Interviewer: A tryptophan stands out near one end of this site, among helices rich in leucine and alanine. The target is a ClpX-type ZB domain-containing protein from an Afipia species, possibly just one domain of it: MRERFSTAIYCNFCGKGKHEVGRMIAAPGPDTAHICDGCVSLFARQQASVLALAEQTTAAMRTLSALSNAALAASTGGTGREAQELRFAANRAWHELQHVLSLWLQPATDHTQEPPRHG

The starting minibinder has 63 residues: MSPKRKYIRHVIRRAKELKSSFPNPIVKALIVRAVRRMGDAVAGDDPELKAEVRRGVEELRRQ

Modelled complex:
Amino acid sequence: MRERFSTAIYCNFCGKGKHEVGRMIAAPGPDTAHICDGCVSLFARQQASVLALAEQTTAAMRTLSALSNAALAASTGGTGREAQELRFAANRAWHELQHVLSLWLQPATDHTQEPPRHG
Amino acid sequence: MSPKRKYIRHVIRRAKELKSSFPNPIVKALIVRAVRRMGDAVAGDDPELKAEVRRGVEELRRQ
């Protein structure tokens, strides 16, 4: 059984030593950080998961918009003022929610996309 | 029943179906938060409506 750690090289992200991983990758320069192949694969998978999350979240928000509109239609059989107040409150809440979620899902370099507006 | 109460009940009922449509737990949590925000905005300062939103959101979360 080999020793648990080499004294010089370990992955700065998971802590595994050079002999516990398939590849160890070093940043250029002296005394630099290392990352193993397992962590590289994990981070690549996390990036793909972020894209899937954005797509699923967009679909969920589109459905929530339709759900809110259906609920408004089902609920506005009452008086004009109360129905108007309901419509304003629901539409404002939805707009604010879309804005917050668009900031969450927006890539750091892409500012051309805006969330759908409903209302 | 008031239009606001009808809205809140409709949204909670339909949100249970929506939550089950998305297996990702992060998306499920976002649905619950969105429903709470929509409900709270409609409830405003009405304590009975706020309590109904709170109960409905808790049922949605546990599902």

How do they meet?

Designer: Two binder helices lie against the target. The binder's Leu30 touches that tryptophan, Trp104, while its Tyr7 nestles among the target's Ala71, Leu72, Leu86 and Ala90 and hydrogen-bonds to Ser68 and, through backbone, Ser75. All structures and binding outcomes here are computer predictions, not measurements.

Interviewer: The first trial gives the binder valine in place of Lys4, glutamate in place of Arg14, valine in place of Ile26 and glutamate in place of Ile31. What happens?

Designer: Computed binding goes down sharply, leaving no reliable pose. The original residues touch the target's Leu86, Leu67, Leu53 and Ala60, respectively. A charge against nonpolar Ala60 may be costly, but these changes can't be separated.

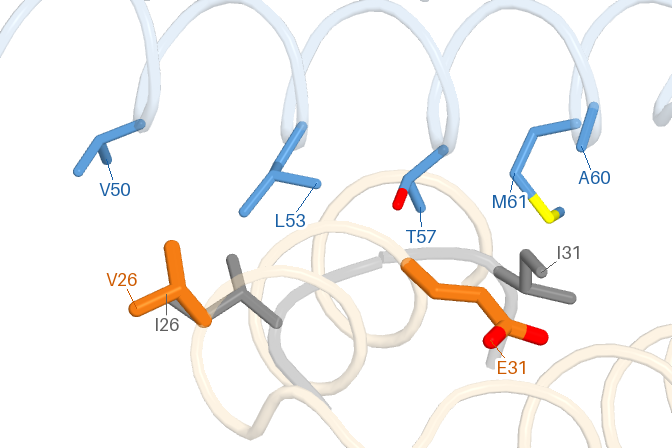
Valine in place of Ile26 and glutamate in place of Ile31 near target Leu53 and Ala60, with old side chains gray, new ones orange and target residues blue. Throughout, dashed lines are the polar contacts of just the one model drawn; the text goes by what most predictions agree on, which may be fewer bonds.

Interviewer: What about arginine in place of Lys6 and proline in place of Leu18?

Designer: The modelled interaction gets much weaker, with no convincing placement. Lys6 ordinarily meets the target's Ser75, and Leu18 its Thr63 and Leu64. Proline disrupts helices, making it the likelier culprit.

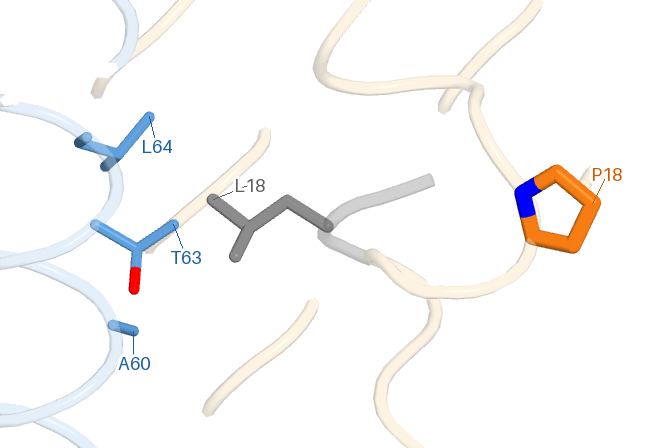
Proline in place of Leu18, overlaid on the earlier pose near target Thr63 and Leu64.

Interviewer: And leucine in place of Phe22?

Designer: Computed binding goes down, and the pose becomes uncertain. This loop phenylalanine covers the target's Gln56, Ala59 and Ala60, perhaps because a broad ring suits such a shallow surface.

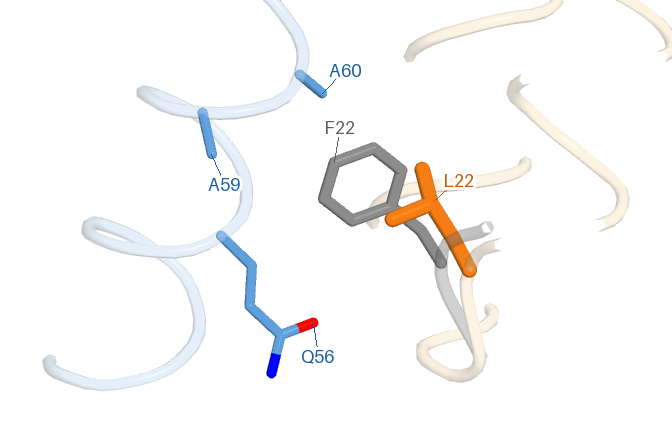
Leucine in place of Phe22, overlaid near target Gln56, Ala59 and Ala60.

Interviewer: Valine in place of Ala41?

Designer: The modelled interaction is essentially unchanged. Alanine only grazes the target's Ala89 and Ala93. Valine rests against Ala93, and the binder's Val42 gains Ala89, but the extra contact brings no evident benefit.

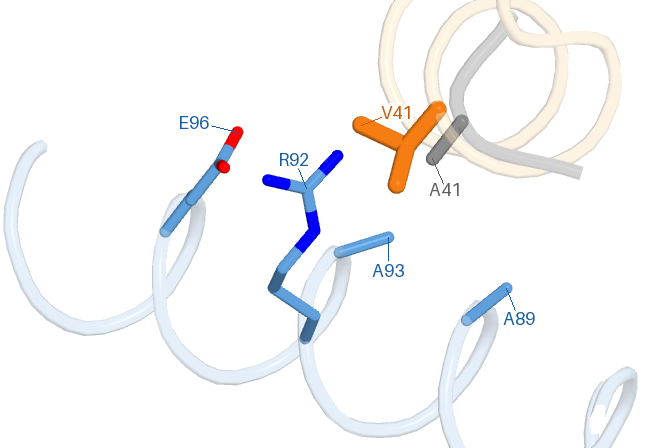
Valine in place of Ala41, beside target Ala89 and Ala93.

Interviewer: Suppose we take glutamate in place of both Ser2 and Lys4, phenylalanine in place of Asn24 and alanine in place of Arg33?

Designer: The modelled interaction gets weaker, with no dependable pose. Lys4 touches the target's Leu86, Asn24 brushes its Leu53 and Gln56, and the other two make no lasting contact. That doesn't identify a cause.

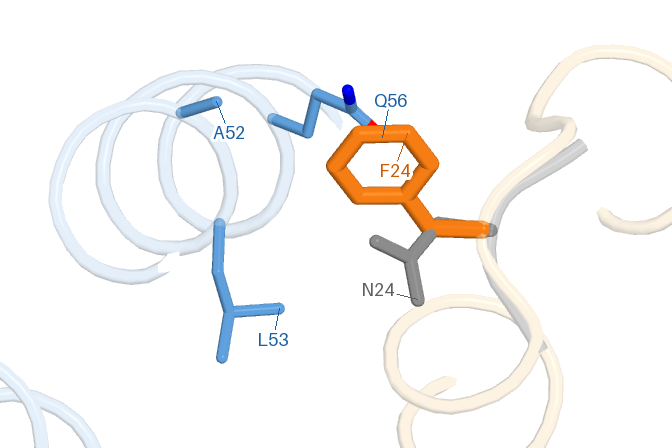
Phenylalanine in place of Asn24, overlaid near target Leu53 and Gln56.

Interviewer: How does leucine in place of Ala15 fare?

Designer: Computed binding goes down, and the binder's position is unclear. Ala15, in the first helix, just reaches the target's Leu67. There may be too little room for anything larger.

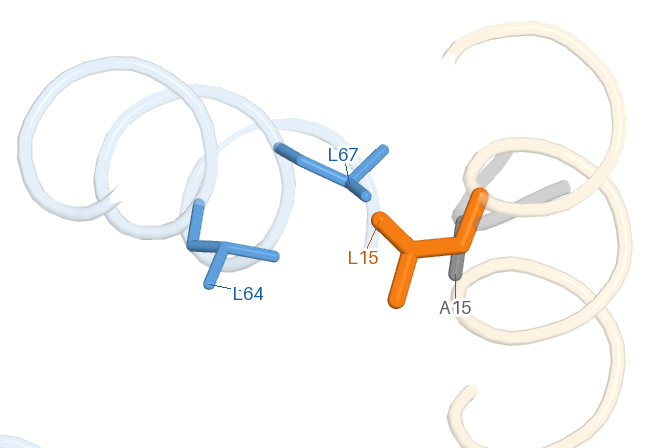
Leucine in place of Ala15, near target Leu64 and Leu67.

Interviewer: Valine in place of Leu18?

Designer: Computed binding goes up, making this the best design so far. Valine keeps leucine's contacts with the target's Thr63 and Leu64, while the binder's Phe22 loses Gln56. The contacts don't explain the gain, though a shorter nonpolar side chain may fit more comfortably.

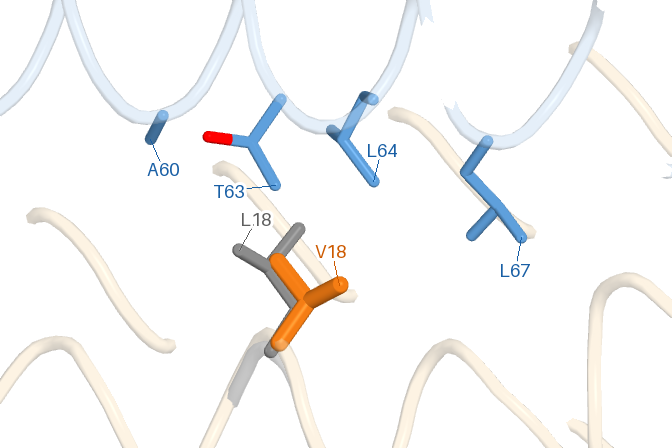
Valine in place of Leu18, beside target Thr63 and Leu64.

Interviewer: Building on that, what about phenylalanine in place of His10, histidine in place of Arg14, isoleucine in place of Leu30 and tyrosine in place of Arg37?

Designer: The modelled interaction gets stronger, and all four carry forward. His10 touches only the target's Ala71, whereas phenylalanine spreads across Leu67, Ala70, Ala71 and Ala74. His14 retains Leu67, and position 30 shifts from Trp104 to Thr57. Arg37 skims Leu97 and Val100, but tyrosine lies against Ala93, Glu96 and Leu97 and hydrogen-bonds to Glu96. The rings plausibly help by covering nonpolar surface, though no change is isolated.

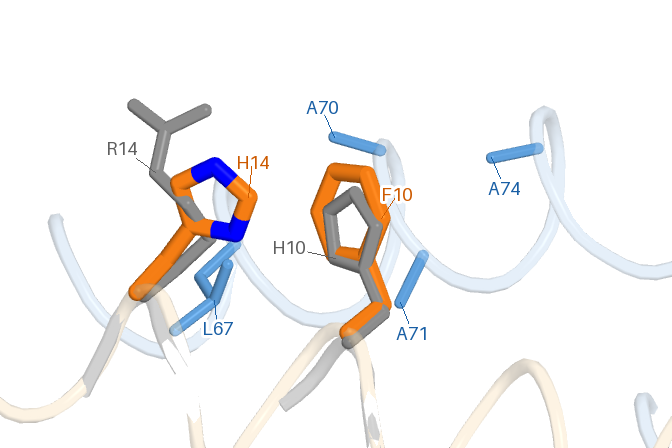
Phenylalanine in place of His10 and histidine in place of Arg14, by target Leu67, Ala70, Ala71 and Ala74.

Interviewer: Now lysine in place of Ala15, threonine in place of Ile26, phenylalanine in place of Tyr37 and serine in place of Met38?

Designer: Computed binding goes down steeply, without a trustworthy pose. In the best design so far, these positions meet the target at Leu67, Leu53, Glu96 and Trp94, respectively. Phenylalanine lacks the hydroxyl for hydrogen bonding, serine is much shorter than methionine, and lysine may crowd position 15. Any could contribute.

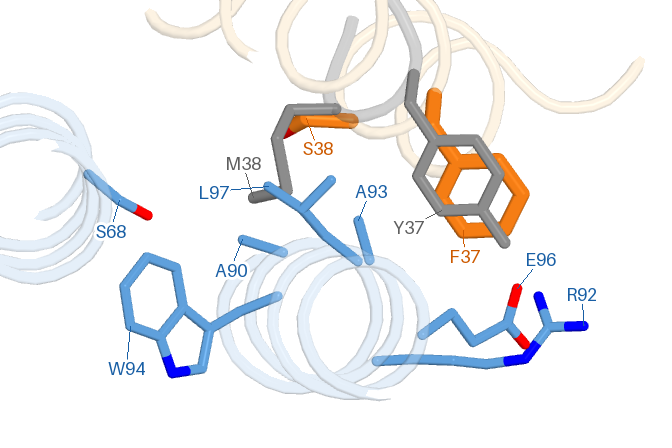
Phenylalanine in place of Tyr37 and serine in place of Met38, near target Trp94, Glu96 and Leu97.

Interviewer: Tyrosine in place of Pro3, with valine in place of Tyr7?

Designer: The modelled interaction gets far weaker, and no clear pose emerges. Pro3 touches only the target's Glu82, while Tyr7 fills the space between Leu72 and Leu86 and bonds to Ser68. Valine can't match that reach, so I suspect it most.

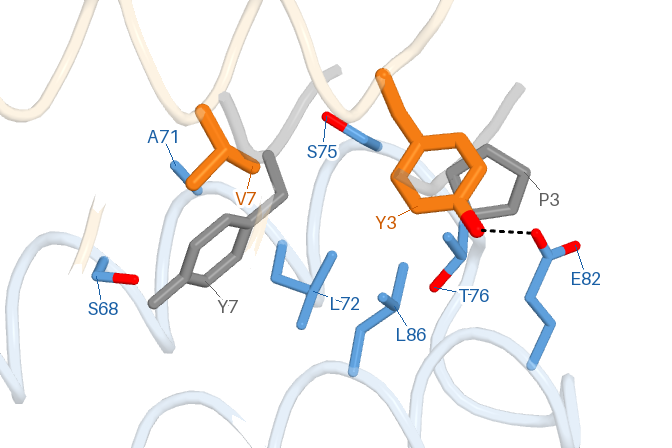
Valine in place of Tyr7 and tyrosine in place of Pro3, near target Ser68, Leu72, Glu82 and Leu86.

Interviewer: Just alanine in place of Pro3?

Designer: Computed binding holds about level, so proline stays. Alanine keeps the contact with the target's Glu82 and adds a backbone hydrogen bond to it. Proline's ring seems dispensable.

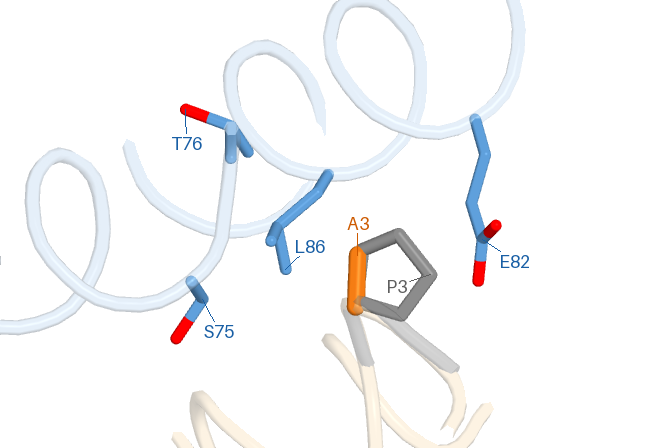
Alanine in place of Pro3 near target Glu82, with the old binder overlaid on the new pose.

Interviewer: What follows from serine in place of Phe10, arginine in place of Ile26, serine in place of Ala34 and phenylalanine in place of Val42?

Designer: Computed binding goes down a long way, and placement is unreliable. Serine can't replace Phe10's cover over the target's alanines. Ile26 touches its Leu53, Ala34 its Leu97, and Val42 its Leu86 and Ala90. Lost nonpolar contact and crowding are both possible.

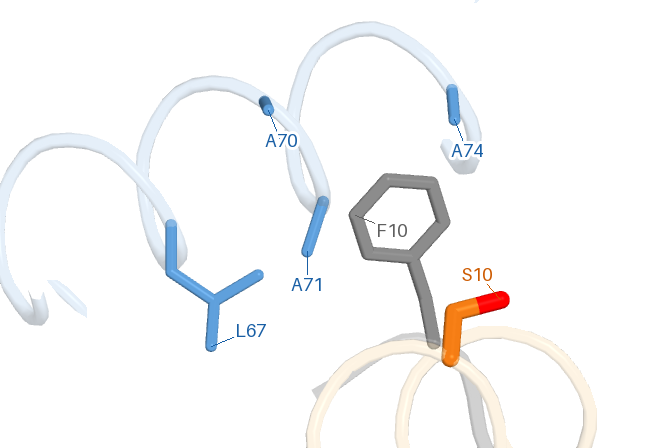
Serine in place of Phe10, overlaid near target Leu67, Ala70, Ala71 and Ala74.

Interviewer: Glutamate in place of Lys6?

Designer: The modelled interaction hardly shifts, and lysine remains. Both side chains touch the target's Ser75, suggesting that charge matters little here.

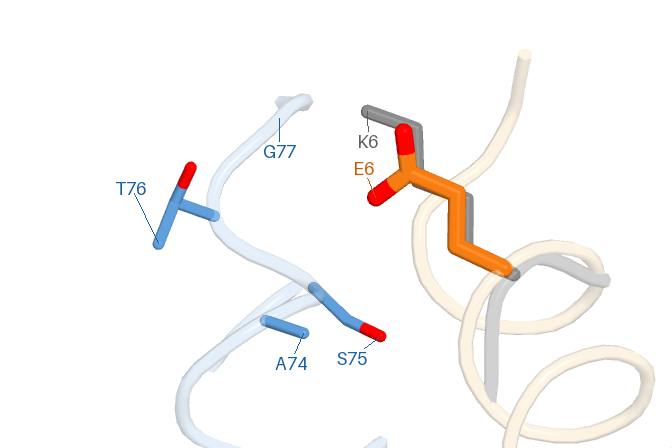
Glutamate in place of Lys6, beside target Ser75.

Interviewer: Asparagine in place of Val42?

Designer: Computed binding goes down. Asparagine still meets the target's Leu86 and Ala90, but those side chains offer its amide no hydrogen-bond partner. It probably gives up water without compensation, a cost valine avoids.

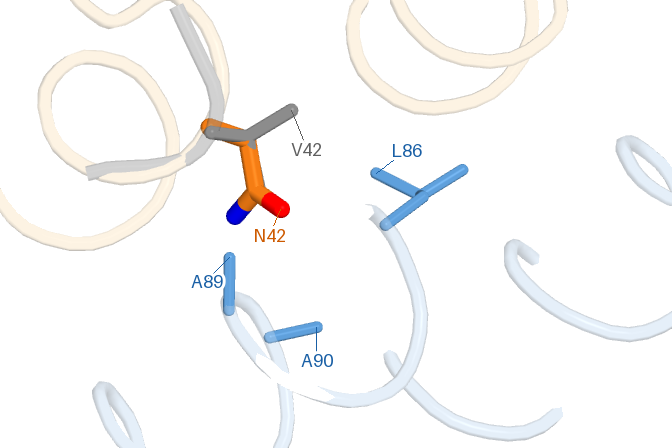
Asparagine in place of Val42, near target Leu86, Ala89 and Ala90.

Interviewer: And glutamate in place of Ile26, plus glycine in place of Ala41?

Designer: The modelled interaction gets stronger, so this pair joins the best design so far. Glutamate still touches the target's Leu53, and glycine, like alanine, grazes Ala89 and Ala93. Elsewhere on the binder, Arg33 gains the target's Trp104 and Met38 gains Ser68, while Tyr37 picks up Val100 but loses Ala93 and its hydrogen bond to Glu96. The second helix may settle differently, but neither change earns individual credit.

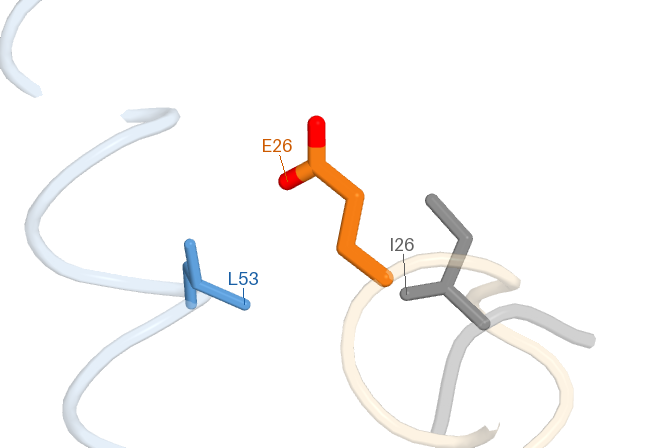
Glutamate in place of Ile26, beside target Leu53.

Interviewer: Aspartate in place of Phe10, with serine in place of Gly41?

Designer: Computed binding goes down. Aspartate only brushes the target's Ala71, Ala74 and Ser75, giving up the ring's broad coverage, which is my main suspect. Serine touches Ala93. The binder's Met38 loses Ser68, while Lys4 gains Leu86, Lys6 gains Ala74 and Tyr37 recovers its hydrogen bond, evidently without making up the loss.

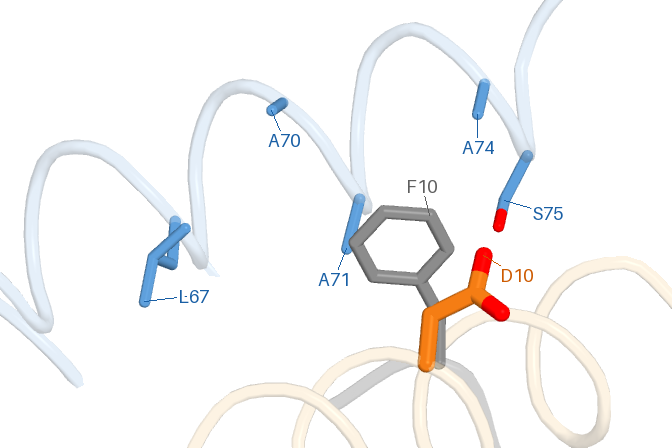
Aspartate in place of Phe10, near target Leu67, Ala71, Ala74 and Ser75.

Interviewer: What about lysine in place of Pro3, tyrosine in place of Lys6, valine in place of Tyr7 and serine in place of Tyr37?

Designer: The modelled interaction gets dramatically weaker, with no credible pose. Pro3 and Lys6 touch the target's Glu82 and Ser75. The larger losses are probably Tyr7, by its Ser68 and Leu86, and Tyr37, across Glu96, Leu97, Val100 and Trp104, though neither is tested alone.

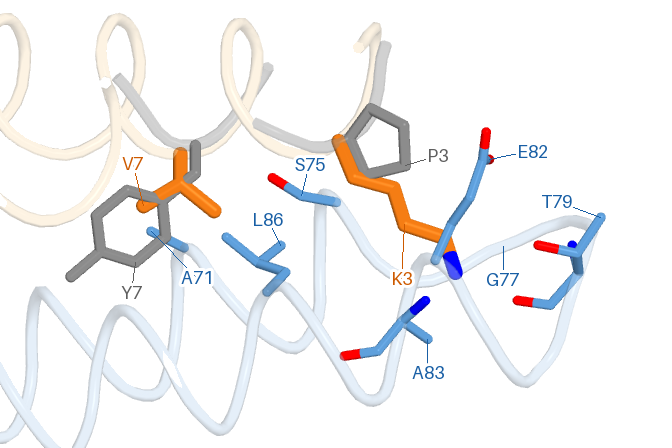
Valine in place of Tyr7 and lysine in place of Pro3, overlaid near target Ala71, Glu82 and Leu86.

Interviewer: Which design comes out best overall?

Designer: The one that adds Glu26 and Gly41 to Phe10, His14, Val18, Ile30 and Tyr37. Its computed binding is far above the starting design's, and its interface is confidently predicted: MSPKRKYIRFVIRHAKEVKSSFPNPEVKAIIVRAVRYMGDGVAGDDPELKAEVRRGVEELRRQ

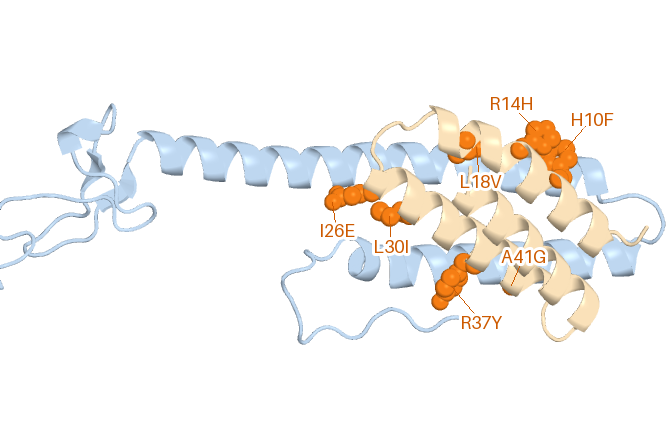
The final complex, with the target pale blue, the binder pale orange and side chains differing from the start as orange spheres.

Interviewer: So what does this target want from a binder?

Designer: The predictions favor aromatic rings over its leucine- and alanine-rich surface: binder Tyr7 by the target's Ser68 and Leu86, Phe10 over Ala70 and Ala71, Phe22 over Ala59 and Ala60, and Tyr37 along Leu97 and Val100. Of those, only Phe22 is tested alone. They also favor compact nonpolar side chains, with valine at binder positions 18 and 42 and alanine at 15. Positions 3, 6 and 41 tolerate some variation, and 26 can carry glutamate, at least alongside Gly41. They weigh against shrinking the rings, enlarging Ala15, putting a polar group at 42 and, probably, placing proline in the middle of a helix.